Interviewer: A methionine sits in the middle of this site on a Shewanella DUF4156 domain-containing protein. How does our 89-residue minibinder meet it?

The target sequence is: MLLALVGLSACASNEPVLQSRINEAYDFEVTHCDSFAMVTGMGAGNAPLRAAKESAKTQGESLQGSHIVWLQEDQFDHGNRARVIAIVYKCLQ

The starting binder is: NKKLLKTEEITFKEAYKIMVEIAKKLDGETVIPMPKDKKGEATIKHTEKDKKGKKVTYTYTFVKIEESEDEDENIYRLTILEEDGEENN

This is the structural model for those sequences.
Amino acid sequence: MLLALVGLSACASNEPVLQSRINEAYDFEVTHCDSFAMVTGMGAGNAPLRAAKESAKTQGESLQGSHIVWLQEDQFDHGNRARVIAIVYKCLQ
Amino acid sequence: NKKLLKTEEITFKEAYKIMVEIAKKLDGETVIPMPKDKKGEATIKHTEKDKKGKKVTYTYTFVKIEESEDEDENIYRLTILEEDGEENN
Repeated sequence: MLLALVGLSACASNEPVLQSRINEAYDFEVTHCDSFAMVTGMGAGNAPLRAAKESAKTQGESLQGSHIVWLQEDQFDHGNRARVIAIVYKCLQ
Repeated sequence: NKKLLKTEEITFKEAYKIMVEIAKKLDGETVIPMPKDKKGEATIKHTEKDKKGKKVTYTYTFVKIEESEDEDENIYRLTILEEDGEENN
């Protein structure tokens, strides 16, 4: 009965947690960091705000940002779409 | 055919507010560089349609002209240009 061990390796292939993610922060947590970009994220579907935030975080990660701070979150089209505006920081710590 | 609409001197804090308003006008996902770096220059382009459906592009240029101990109080010269059509970089 070795089937259970094979299943464990399959779970590892679906685990994005192995990659560094940009950290969500508040203004007071990044006072000594460099703010270098403003990003907007757009989202739709079952969880539009979550999708918009994931988009903004992905953009911040591609810019090699370490922290992201949310500035504005809007929902429209009867809650079917969302937009977020955020600042991406580079913190050396 | 670029037309100068405005030139003014503003703080980074004021520039930040203008950048937020520009971001709200951009339809879709966008990255806007912040003008805090050592060179102190940032450029943002924004295309929209006028009442006749003609595309017009605005170029916002922020150039740091004075440094302060508080980066939020650095002074930038904002220049806004208007031209017909889309940006063709």

Designer: That is target M38, touched by V20 on the binder's first helix and I32 on its second strand. Binder T30, I32 and M34 pair backbones with target T40, M38 and F36. All structures and outcomes here are computed, not measured.

Interviewer: The start is our first reference. Does the binder substitution V20K improve binding, or is it a liability?

Designer: Neither; it's predicted to be neutral. Valine rests against target M38, whereas lysine only grazes M38, L71 and I85. New packing by binder A23 and K24 may compensate. The reference stays.

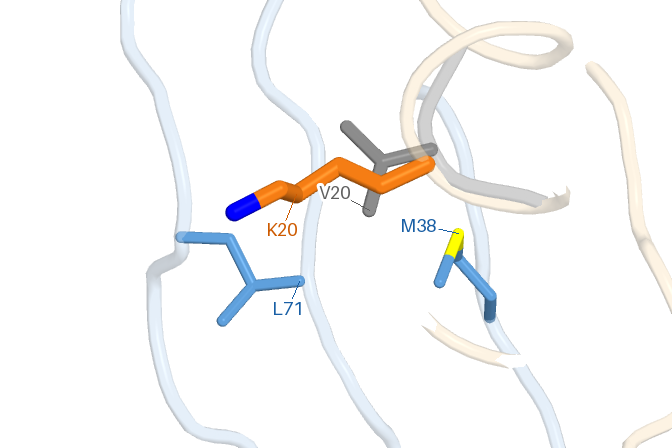
V20K near target M38 and L71, with the old side chain gray, the new one orange and target residues blue. Throughout, dashed lines are the polar contacts of just the one model drawn; the description keeps to bonds found in a majority of the models.

Interviewer: How would binding shift with P33L and M34F?

Designer: It would probably strengthen greatly. In the loop after the strand, F34 keeps methionine's contacts and adds target M38 and I87, hydrophobic partners that suit a ring. L33 only brushes the target, though neither substitution is isolated. This mutant becomes the reference.

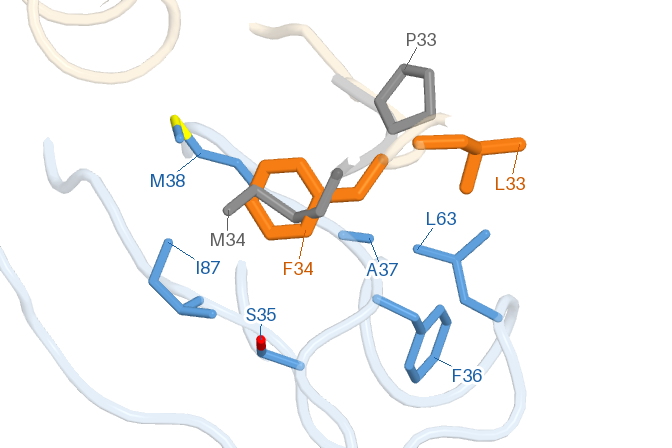
P33L and M34F with target F36, M38, L63 and I87.

Interviewer: Do T30G and F34R strengthen the binder's hold?

Designer: No, predicted binding gets far weaker, and no reliable pose emerges. Glycine may loosen the strand paired with target T40, and arginine may bring charge against target M38 and I87.

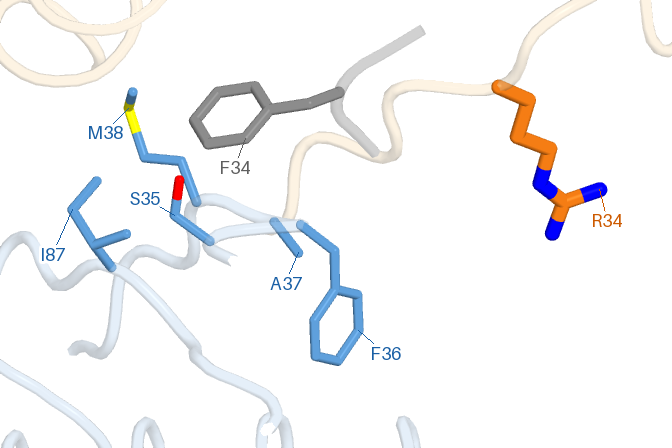
F34R laid onto the reference pose, near target M38 and I87.

Interviewer: If the binder carried G28L and L33Y, would binding get stronger?

Designer: No, it would likely weaken sharply. The mutant cannot be placed with confidence. Leucine might distort the loop where G28 hydrogen-bonds to target T40, or tyrosine might crowd target A37 and L63.

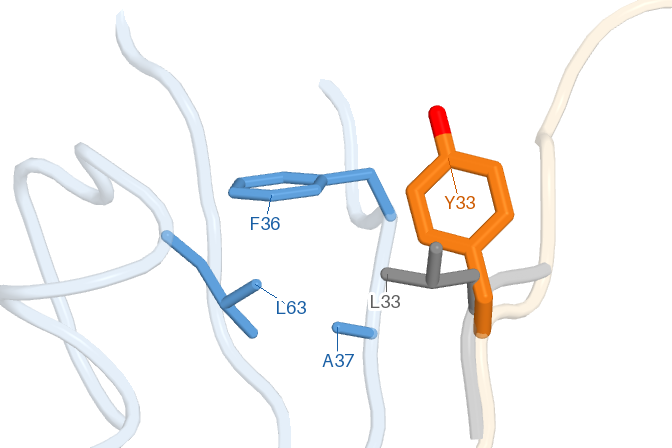
L33Y with target F36, A37 and L63.

Interviewer: Does it bind better with F34Q?

Designer: No, far worse in the prediction, with no dependable pose. A polar amide presumably cannot replace the ring's packing against target M38 and I87.

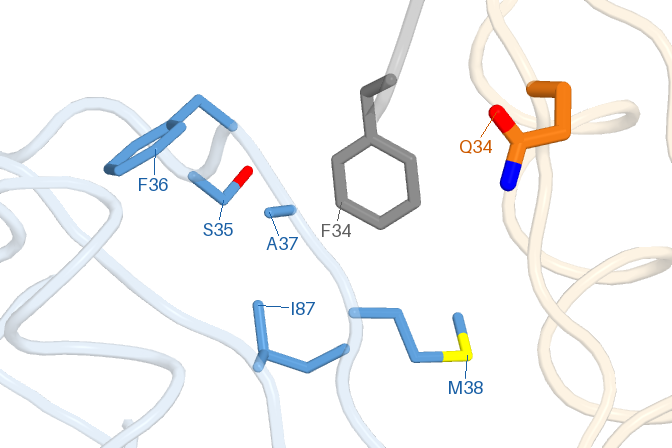
F34Q laid onto the reference pose, near target F36, M38 and I87.

Interviewer: Are T30S and F34M an improvement or a liability?

Designer: A large predicted liability. Both positions keep their backbone pairing, but serine stops packing against target T40, and methionine retains only target F36 among the ring's partners.

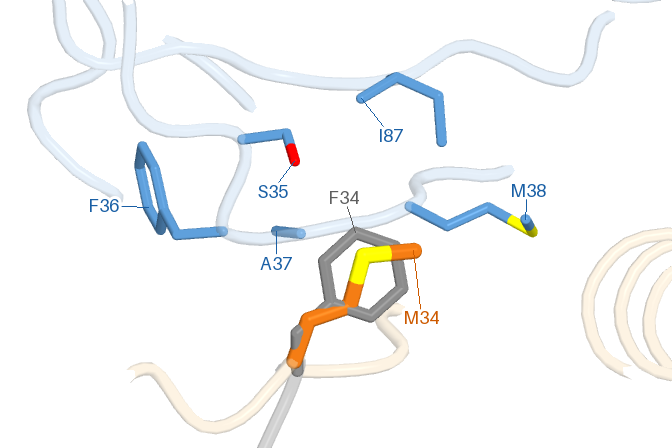
F34M with target F36, M38 and I87.

Interviewer: How would binding shift with T30I and F34M?

Designer: It would likely weaken greatly. Isoleucine preserves threonine's contacts with target T40, while methionine again misses target M38 and I87. That casts suspicion on the shared F34M, without isolating it.

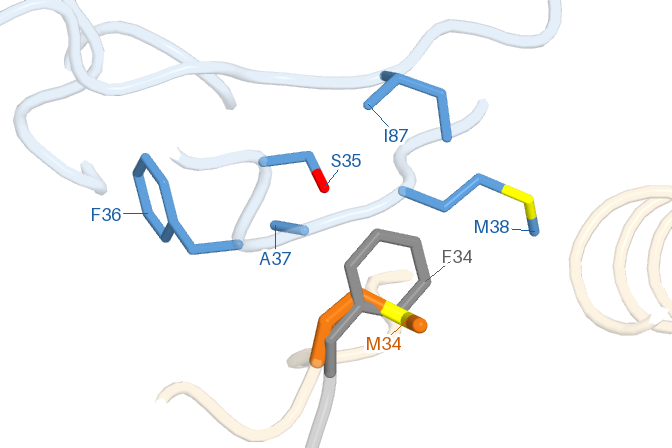
F34M in the T30I mutant, with target F36, M38 and I87.

Interviewer: Do A23L and T30S strengthen the hold?

Designer: Yes, modelled binding strengthens. On the helix, alanine touches only target I85, while the longer leucine also reaches M38, as binder Y16 and M19 now do. Serine keeps just the backbone pairing with target T40. Better burial of M38 may explain the gain, and both substitutions enter the reference.

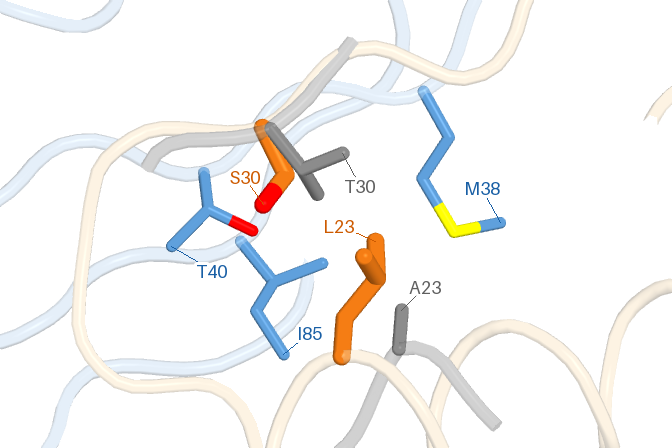
A23L and T30S with target M38, T40 and I85.

Interviewer: If the binder carried Y16K, would binding get stronger?

Designer: Yes, it's expected to. This helix position keeps target M38 but gives up L71 and I87, while binder K24 gains target R83 and binder E29 regains target T40 and G41. The contacts don't clearly explain the improvement. K16 is carried forward.

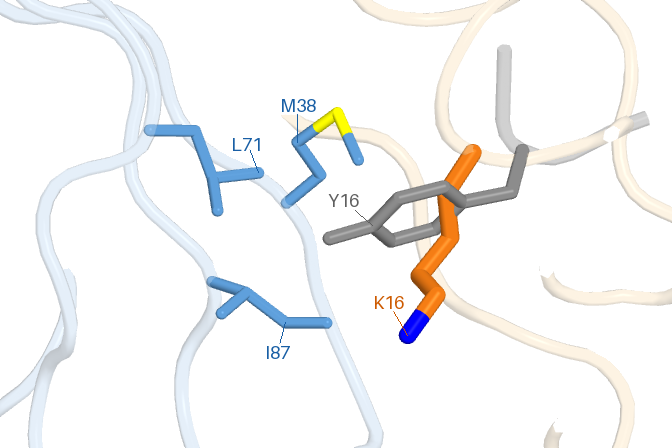
Y16K with target M38, L71 and I87.

Interviewer: Does it bind better with F34S?

Designer: No, it's predicted to bind worse. Serine merely skims target F36, losing both the ring's packing and the backbone pairing there. It is probably too small and polar for this patch.

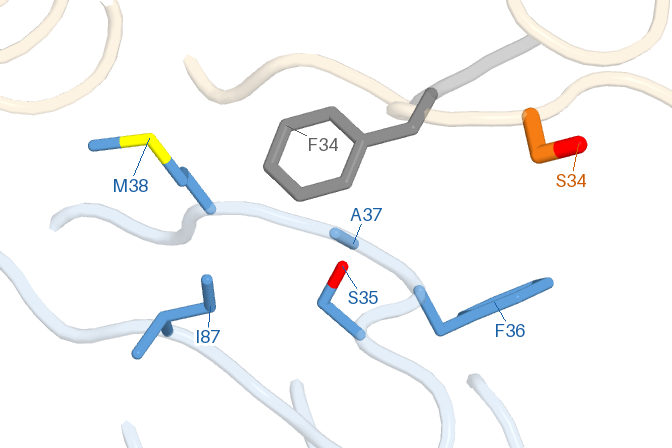
F34S with target F36, M38 and I87.

Interviewer: Do V20S and I32W help, or are they a liability?

Designer: A large liability, as modelled. Valine sits against target M38, L71 and I85, whereas serine hardly reaches the surface. Tryptophan keeps the strand pairing and leans on target M38. Lost hydrophobic cover or added bulk could be responsible.

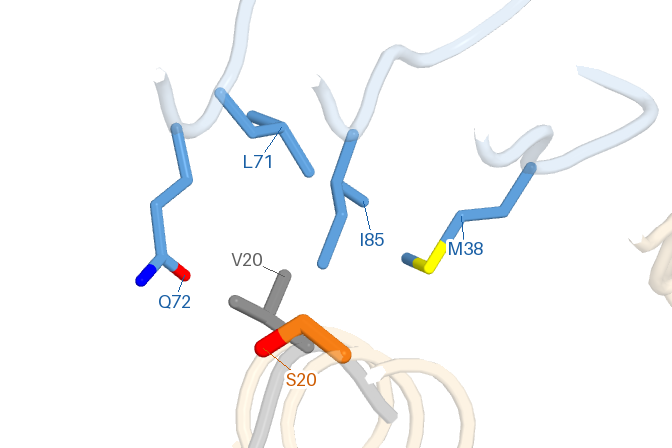
V20S with target M38, L71, Q72 and I85.

Interviewer: How would binding shift with F12L and E29D?

Designer: It would probably not shift. Either side chain at helix position 12 only brushes target S35. In the loop, the shorter aspartate loses some packing but keeps hydrogen bonds to target S55 and the M42 backbone. The reference is unchanged.

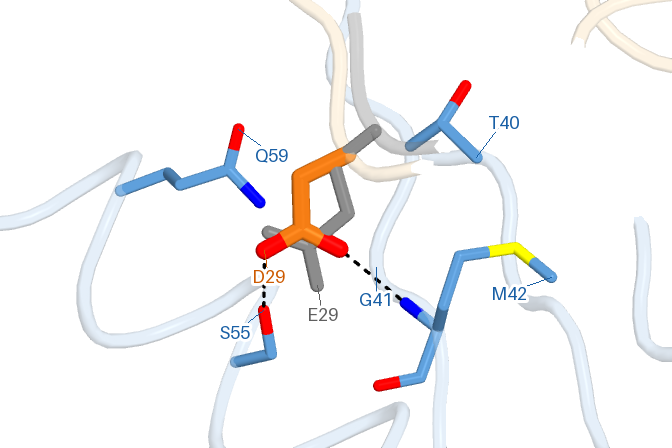
E29D with target M42, S55 and Q59.

Interviewer: Does F34W strengthen the hold?

Designer: Yes, it strengthens predicted binding. Tryptophan keeps all of phenylalanine's contacts and adds hydrogen bonding to target S35, both side chain and backbone. Its ring carries an NH, which plausibly suits a hydrophobic patch with a polar rim. W34 joins the reference.

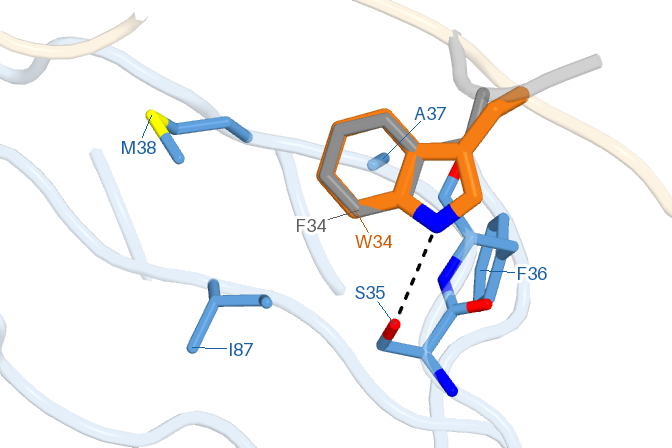
F34W with target S35, F36, M38 and I87.

Interviewer: With E29R and V31S, would binding get stronger?

Designer: No, it would likely stay about the same. Arginine loses glutamate's hydrogen bonds to target M42 and S55 and finds no lasting partner, while serine, like valine, touches target V39. Binder S30 also unpairs from target T40, so this end of the strand seems forgiving. Neither substitution is kept.

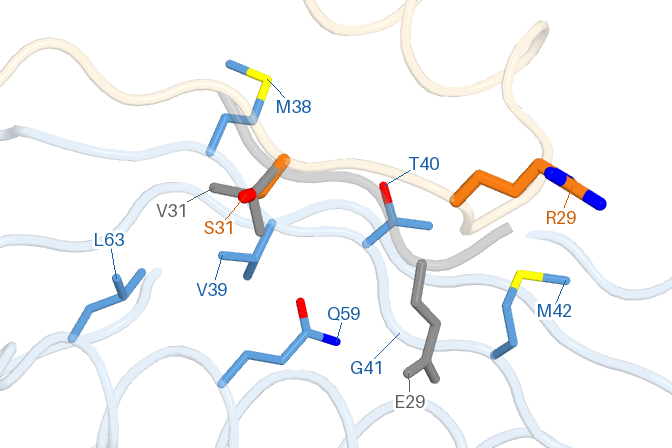
E29R and V31S with target V39, T40, G41 and M42.

Interviewer: Does it bind better with W34M and E71D?

Designer: No, far worse by prediction. Binder loop residue 71 still hydrogen-bonds to target S35, but methionine loses target S35, M38 and I87, and binder K16 and V20 slip off M38. The missing ring is the likelier cause, though the substitutions come together.

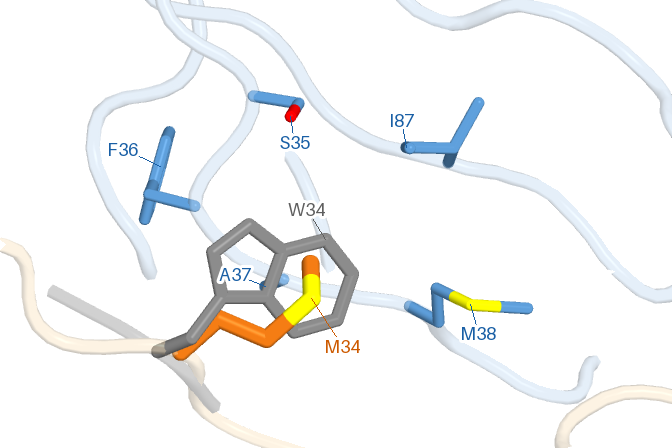
W34M with target S35, F36, M38 and I87.

Interviewer: Are L23M and P35E an improvement or a liability?

Designer: A predicted liability. Methionine keeps leucine's partners and adds target V39 and T40, while glutamate loses proline's light touch on target F36. Contacts alone don't explain this; proline may brace the loop beside binder W34.

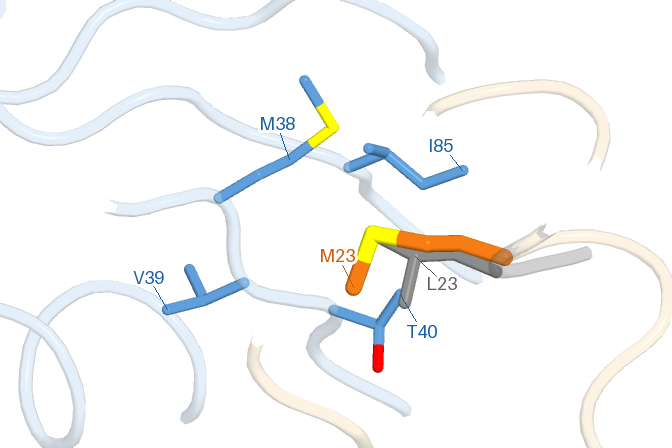
L23M with target M38, V39, T40 and I85.

Interviewer: Which mutant ranks highest overall?

Designer: The one carrying Y16K, A23L, T30S, P33L and M34W. It is predicted to bind far better than the start, with a confidently modelled interface.

Its sequence is: NKKLLKTEEITFKEAKKIMVEILKKLDGESVILWPKDKKGEATIKHTEKDKKGKKVTYTYTFVKIEESEDEDENIYRLTILEEDGEENN

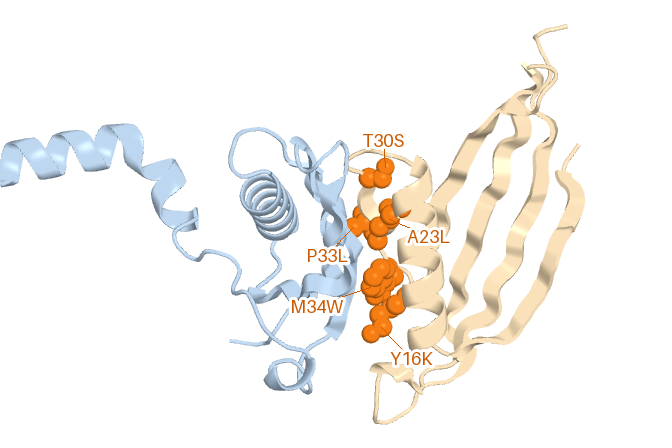
The final complex, with the target pale blue, the binder pale orange and side chains that differ from the start as orange spheres.

Interviewer: So what does this target want from a binder?

Designer: The predictions favor backbone pairing along target F36 to T40, with a large aromatic at binder position 34 reaching target M38 and I87. Tryptophan does best, perhaps because it also bonds to target S35. They also favor a helix covering target M38 and I85 with aliphatic side chains, here V20 and L23, although lysine is tolerated at 20 in the starting design. Lysine outranks tyrosine at binder position 16, while 12, 29 and 31 look permissive.

Above all, the predictions argue against giving up the ring at binder position 34. The pairs G28L with L33Y, V20S with I32W, and L23M with P35E are also disfavored, though which member of each does the harm remains open.